Nanobody swaps against an archaeal glycine cleavage H protein

A strand glutamate, met by a lysine, a tyrosine and a leucine of the starting binder, was the most distinctive residue of this site. It belonged to the target, the probable glycine cleavage system H protein of Candidatus Lokiarchaeota archaeon, and the binder was a 116-residue nanobody. All structures were computer models, and the effects on binding were predicted from them rather than measured.

Target sequence: MLKVGEIEIPDDLKYSAKHQWAKVEGANIRIGITDFAKKQLKEIVFVEFISQVGDSIDASSDEPIATIESTKAVGEVFTPVSGEIVEINTSLEDDPDANLSDPYGNGWIFLIKPSSKDTDMGNLLDAAAYAEVVKKEL

Starting nanobody: QVQLQESGGGLVQPGGSLRLSCAASGDTSGLTTWGWYRQSPGKQRELVATINSYGHTLHVYSVKGRFTISRENAKNAWYLQMNSLKPEDTGVYYCHATETWKEKSWGQGTQVTVSS

Modelled complex:
Amino acid sequence: MLKVGEIEIPDDLKYSAKHQWAKVEGANIRIGITDFAKKQLKEIVFVEFISQVGDSIDASSDEPIATIESTKAVGEVFTPVSGEIVEINTSLEDDPDANLSDPYGNGWIFLIKPSSKDTDMGNLLDAAAYAEVVKKEL
Amino acid sequence: QVQLQESGGGLVQPGGSLRLSCAASGDTSGLTTWGWYRQSPGKQRELVATINSYGHTLHVYSVKGRFTISRENAKNAWYLQMNSLKPEDTGVYYCHATETWKEKSWGQGTQVTVSS
């Protein structure tokens, strides 16, 4: 577990500079927002899933796949990997703030069947590289 | 800094319509999301609707089908068309805008009163 101040960055995940994490789970990849992103939002009011189960998503796209609304800020979620969405975390529709308080666990957002797993994961940041992104944005 | 100003509020009978407008001035170049919140007396400010730079909209369940958010890219303006207004819609309506992960900018609020 790396830390930048109070911000937690698990050693075993991959990260985008847009504040998403990615975890390999067998043939699939689970994604969510980082602790840094969660802390920028404060109290979360609503999560809107723009992309749905069965949709194809592209890591090079500038279109968000979800938005996270809070009274303080808005977070746009982009996919760190290309593929097909096979599951969304529907608990975020019911109690988004409680579930996103654990952004690396209960706060996961999409499960993706990747189209280019090794290439996309290889383009992502490890924990140390992502920690440098966080330091610059503080 | 960006500055936001609402207009279009007022008194209307139940079943009536209003169109709220928000105009942005100052540095608008980084904004990616725009929206409306409302606050009834004694309650917390609550989300009503949002729109992003790709035209994706969200409307909360209580207003879906009655309210429509829209945005004019060239004018730095966005709107809330409010139809079939109910007494429960009474409150101060605030527009907001922000960049992703950054603190929202807010307008001063415009009063909407739905009363017979």
């Amino acid at each position: 577990m790396l830390k930048v101040g109070e911000i937690e960055i698990p050693d075993d995940l991959k990260y985008s500079a847009k504040h998403q994490w990615a975890k390999v789970e067998g043939a699939n990849i689970r994604i969510g927002i980082t602790d840094f992103a969660k802390k920028q939002l404060k109290e979360i009011v609503f999560v809107e899933f723009i992309s749905q189960v069965g949709d194809s998503i592209d890591a090079s796209s500038d279109e968000p796949i979800a938005t996270i609304e809070s009274t303080k800020a808005v977070g746009e979620v982009f996919t760190p990997v290309s593929g097909e969405i096979v599951e969304i975390n529907t608990s975020l529709e019911d109690d988004p703030d409680a579930n996103l308080s654990d952004p690396y666990g209960n706060g996961w957002i999409f499960l993706i069947k990747p189209s280019s797993k090794d290439t996309d994961m290889g383009n992502l940041l490890d924990a140390a590289a992502y920690a440098e992104v966080v330091k610059k944005e503080l | 800094q960006v500055q936001l100003q609402e207009s279009g509020g007022g008194l209307v009978q139940p079943g009536g319509s209003l169109r709220l407008s928000c105009a942005a001035s100052g540095d608008t170049s980084g904004l990616t999301t725009w929206g409306w919140y409302r606050q009834s007396p004694g309650k917390q400010r609550e989300l009503v609707a949002t729109i992003n730079s790709y035209g994706h909209t969200l409307h909360v369940y209580s207003v879906k089908g009655r309210f429509t958010i829209s945005r004019e890219n060239a004018k730095n303006a966005w709107y809330l068309q409010m139809n079939s207004l109910k007494p429960e819609d009474t409150g101060v309506y605030y527009c907001h805008a922000t960049e992703t992960w950054k603190e929202k900018s807010w307008g001063q609020g415009t009063q909407v009163t739905v009363s017979s």

Numbering ran sequentially along each chain, not by an antibody scheme, making that glutamate Glu69. Each trial was compared with the parent sequence, the best design up to that point.

Trial 1. E103P replaced Glu103 in the binder's third binding loop, CDR3, where it only grazed target Lys72 and Ala73. For this variant, predicted affinity held steady, and the parent sequence stayed. Proline grazed the same residues, and binder Trp101 gained a contact with target His19. The glutamate side chain probably contributed little.

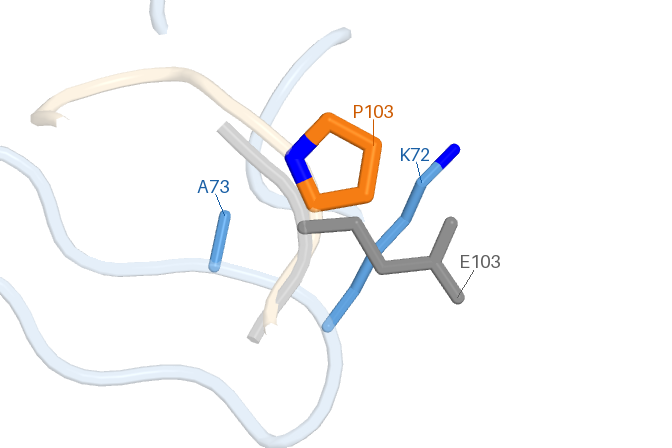
E103P beside target Lys72 and Ala73, with the old side chain gray, the new one orange and target residues blue. Each close-up shows one of several predicted models, with close polar atoms joined by dashes; some don't hold up in repeat predictions, and the text doesn't count them.

Trial 2. K102W put a bulky aromatic in place of CDR3 Lys102, which brushed target Lys72, Ala73 and Val74. Swapped into the parent sequence, it severely impaired predicted binding and was dropped. Tryptophan made equally faint contact, while binder Trp101 again reached target His19. These contacts did not explain the loss.

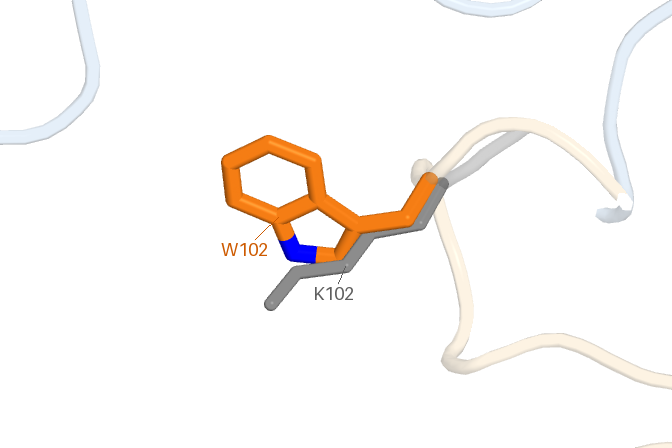
The K102W swap, with no target residue near enough to draw.

Trial 3. T98W+K104N changed two CDR3 residues. Thr98 had rested against target Val74, while Lys104 had formed a salt bridge with target Glu69, hydrogen-bonded to the backbones of Ser70 and Lys72, and lain along Lys72 and Ala73. Modelled binding deteriorated sharply, and neither swap was kept. The variant could not be placed reliably on the target. Crowding by tryptophan or loss of the charge pair could each have been responsible.

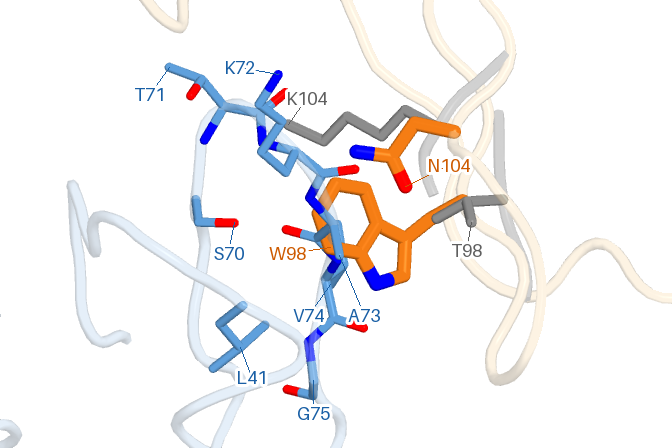
T98W+K104N laid onto the parent's pose, near target Leu41 and Ser70 through Gly75.

Trial 4. L58V shortened CDR2 Leu58, which sat against target Phe46 and Glu48. Where this swap was made, computed affinity climbed, and the variant became the parent sequence. Valine kept both partners, binder Glu103 settled against target Lys72, and binder Thr33 lost touch with target Glu76. The compact, branched side chain may have fitted this strand surface more comfortably while still covering the phenylalanine.

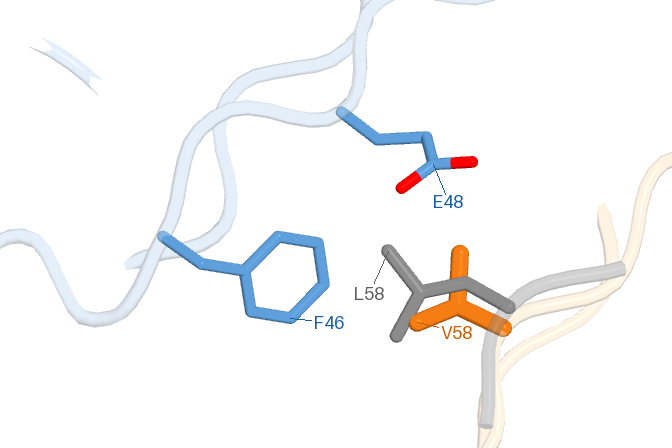
L58V next to target Phe46 and Glu48.

Trial 5. K102N placed a neutral amide at CDR3 Lys102, on the fringe of target Lys72, Ala73 and Val74. The prediction was greatly impaired binding, so lysine stayed. Asparagine remained on the fringe. Binder Asn52, Trp101 and Lys104 gained contacts with target Glu76, His19 and Thr71, respectively, but binder His56 lost a hydrogen bond to target Glu48, and Trp101 left target Gln40. Both replacements at 102 removed a positive charge, which may have mattered near this acidic site even without close contact.

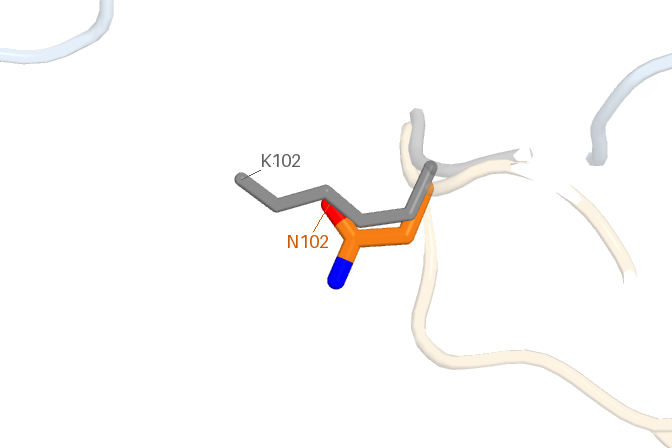
The K102N swap, with no target residue within drawing range.

Trial 6. V58L+T100S reverted CDR2 Val58, which touched target Phe46 and Glu48, and trimmed CDR3 Thr100, which leaned on target Glu76 and hydrogen-bonded to its backbone. For this variant, predicted affinity declined, and the pair was discarded. Both new residues kept those contacts. Among other shifts, binder Thr32 gained a hydrogen bond to target Glu76, while binder Leu47 and Trp101 lost target Phe46 and Gln40, respectively. Undoing the valine swap could have accounted for the decline, leaving serine's effect unclear.

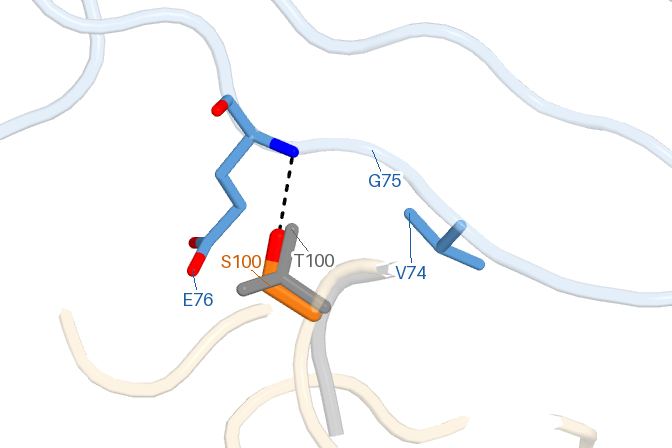
T100S alongside target Val74, Gly75 and Glu76.

Trial 7. T98S+E103P altered CDR3 Thr98, which contacted target Val74, and Glu103, which contacted target Lys72. Introduced into the parent sequence, the pair boosted predicted binding, and both swaps were carried forward. Ser98 only skimmed Val74, and Pro103 stayed against Lys72. Binder Tyr37 and Lys104 picked up target Thr71, while Trp101 lost target Gln40. A smaller residue at 98 may have eased the loop's fit. E103P alone had been neutral, but in an earlier parent, so the credit could not be firmly assigned.

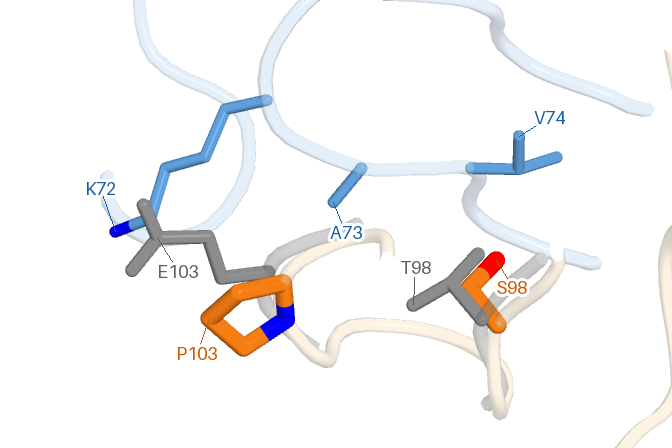
T98S+E103P with target Lys72, Ala73 and Val74.

Trial 8. T100V exchanged a hydroxyl for a methyl at CDR3 Thr100, which hydrogen-bonded to the backbone of target Glu76. Modelled binding after this swap deteriorated, and threonine was retained. Valine still touched Glu76 but made no hydrogen bond, and binder Trp101 lost contact with target Ile33. Because valine and threonine have nearly the same shape, the missing hydroxyl was the likely cause.

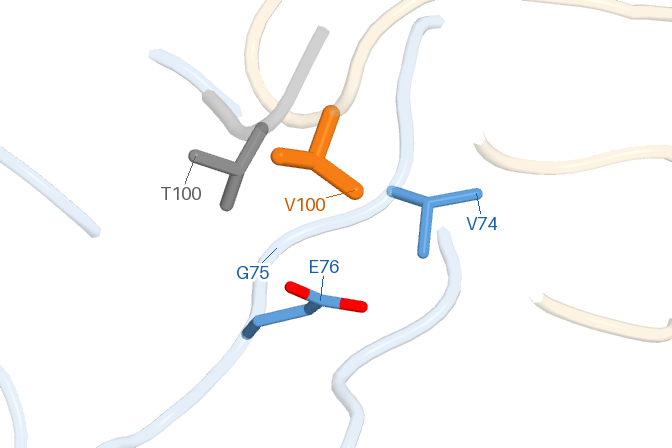
T100V facing target Val74, Gly75 and Glu76.

Trial 9. T33D+H56S changed CDR1 Thr33, which lay against target Val74, and CDR2 His56, which hydrogen-bonded to target Glu48 and touched Ile50. Where both swaps were made, computed affinity fell steeply, and the parent sequence stood. Asp33 kept Val74 but brought its negative charge close to target Glu76, while Ser56 lost Glu48 and scarcely reached Ile50. Charge repulsion and the lost histidine contacts were both plausible causes, and the trial did not separate them.

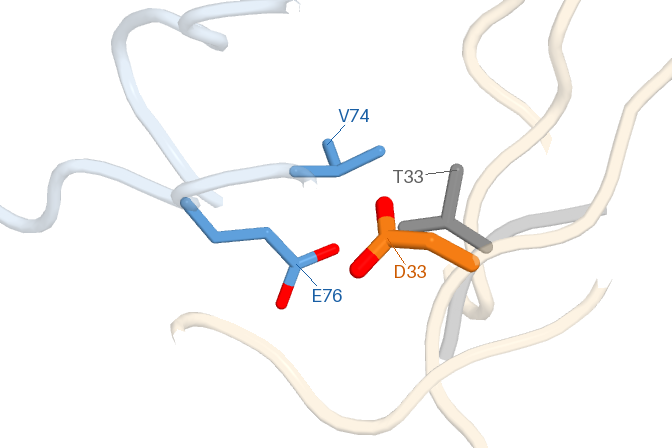
T33D near target Val74 and Glu76.

Trial 10. W101H shrank CDR3 Trp101, which nestled among target His19, Ile33, Ala37, Leu41 and Gly75 and shared a backbone hydrogen bond with Val74. The model indicated heavily impaired binding, and the swap was rejected. Histidine retained only the backbone bond and the Gly75 contact. Its smaller, more polar ring apparently could not fill the largely hydrophobic pocket between the target's helix and strands.

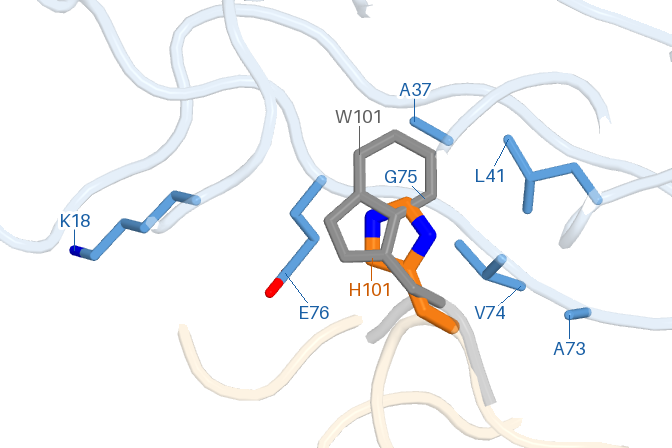
W101H amid target residues including Ala37, Leu41, Val74 and Gly75.

Trial 11. W101H+K104T combined the same pocket swap with replacement of CDR3 Lys104, which paired with target Glu69 and ran along Ser70 through Ala73. For this variant, predicted affinity declined drastically, and it was set aside. No dependable binding pose emerged. Threonine could not have supplied the salt bridge, but W101H was already very costly alone, so the share due to K104T was unknown.

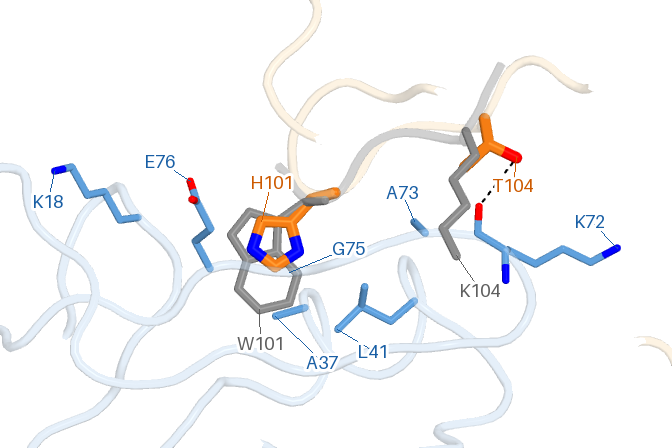
W101H+K104T with target residues including Ala37, Leu41, Lys72 and Ala73.

Trial 12. S98F enlarged CDR3 Ser98, which made only glancing contact with target Val74. Placed in the parent sequence, it strongly impaired predicted binding, so serine remained. The modelled complex was too uncertain for contacts to be read. Together with the earlier tryptophan and serine variants, this suggested that position 98 had little room for bulk.

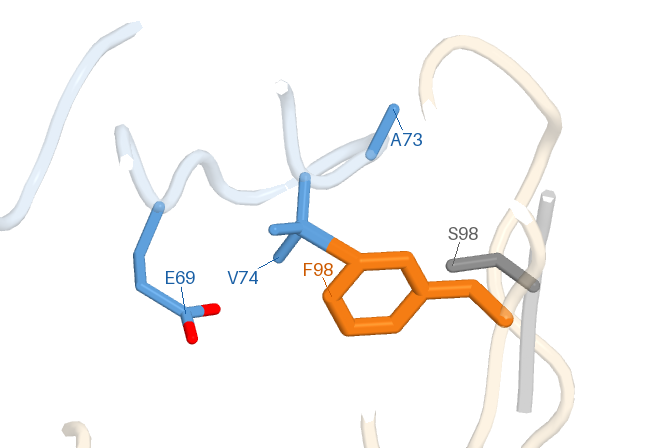
S98F with target Glu69, Ala73 and Val74.

Trial 13. T100G removed the side chain of CDR3 Thr100, which rested on target Glu76 and bonded to its backbone. Computed binding after the swap deteriorated greatly, and it was not kept. No trustworthy placement was found. Glycine lacked the hydroxyl, as valine had, but probably also gave up packing and loosened the loop, which would fit the larger penalty.

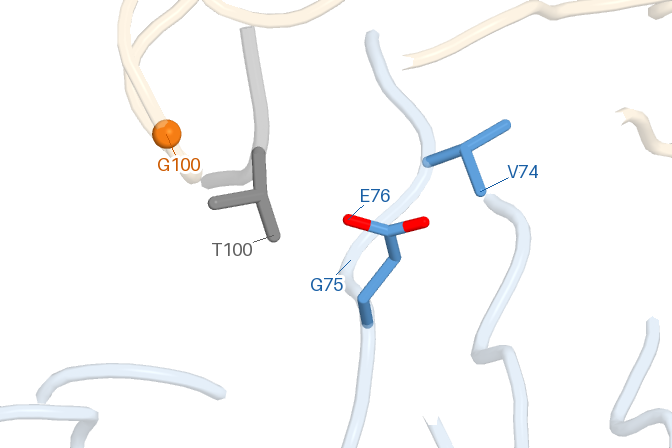
T100G with target Val74, Gly75 and Glu76.

Trial 14. E99P replaced CDR3 Glu99, which lightly brushed target Val74. With proline there, predicted affinity climbed, and the variant became the parent sequence. Pro99 touched Val74 just as lightly. Binder Thr32 gained a hydrogen bond to target Glu76, and Trp101 regained target Gln40, while binder Tyr37 lost its bond to the target's Ser70 backbone and, like Lys104, its contact with Thr71. The benefit was probably indirect, through a stiffer loop or less negative charge near an acidic surface.

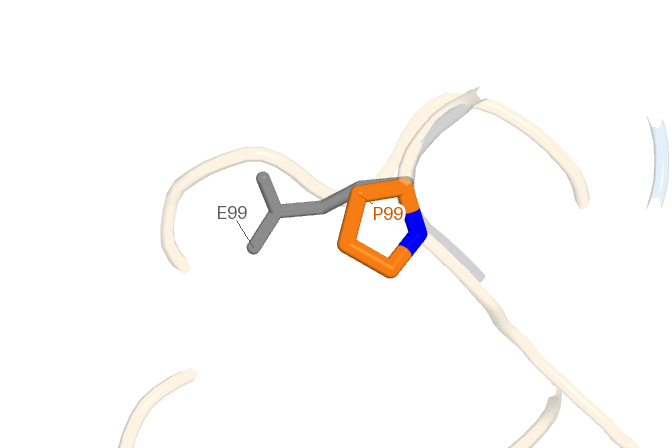
The E99P swap, with no target residue close enough to show.

Trial 15. P103G+K104G stripped the side chains from CDR3 Pro103, which leaned on target Lys72, and Lys104, the salt-bridge partner of target Glu69. The model returned severely impaired binding, and the parent sequence was unchanged. The variant had no convincing pose. Loss of the charge pair and the flexibility of adjacent glycines could both have contributed.

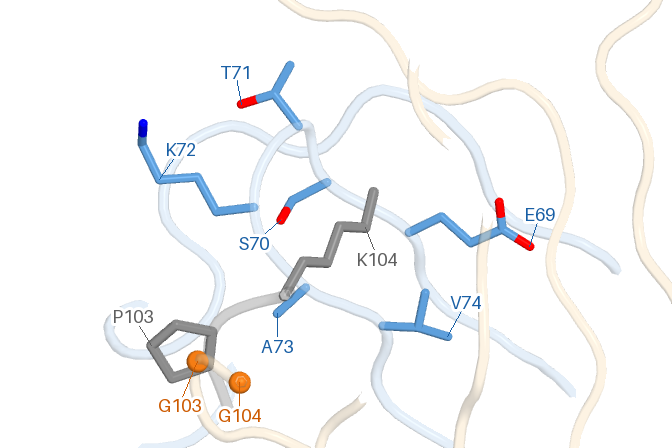
P103G+K104G with target Glu69 through Val74.

The best design overall came from trial 14. It carried L58V+T98S+E99P+E103P, had a confidently modelled interface, and was predicted to bind far better than the starting nanobody.

Final nanobody: QVQLQESGGGLVQPGGSLRLSCAASGDTSGLTTWGWYRQSPGKQRELVATINSYGHTVHVYSVKGRFTISRENAKNAWYLQMNSLKPEDTGVYYCHASPTWKPKSWGQGTQVTVSS

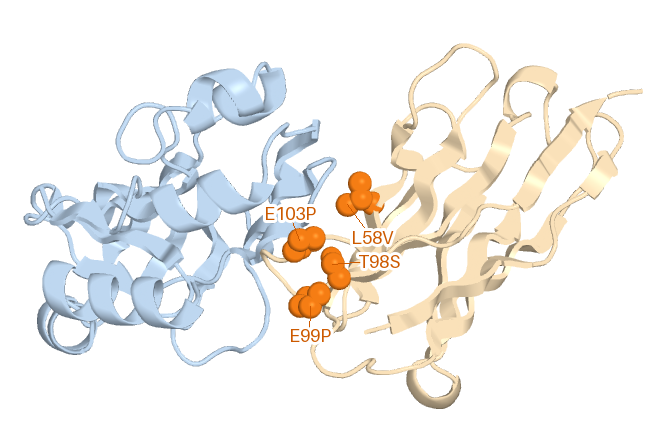
The whole final complex, with the target pale blue, the binder pale orange and side chains that differ from the start as orange spheres.

For this target, the predictions favored a CDR3 that ran along target Lys72 through Glu76 and hydrogen-bonded to that backbone. The clearest preferences in the binder were a large aromatic, Trp101, for the pocket lined by target Ile33, Ala37 and Leu41, a hydroxyl at 100 for the target's Glu76 backbone, and lysine at 102 despite its faint contacts. A long, positive side chain at 104 appeared suited to target Glu69, and histidine at 56 to target Glu48, though both were changed only in paired swaps. Binder Tyr37 and Leu47 on target Glu69, and binder Tyr54 on target Asp62 through Pro64, also formed part of the interface but went untested.

Around these positions, the predictions favored compact or rigid binder residues: valine at 58, proline at 99, and serine at 98 together with proline at 103. They disfavored a smaller ring at 101, loss of the hydroxyl at 100 and aromatic bulk at 98. Less certainly, they also argued against an acid at 33 facing target Glu76 and against adjacent glycines in CDR3.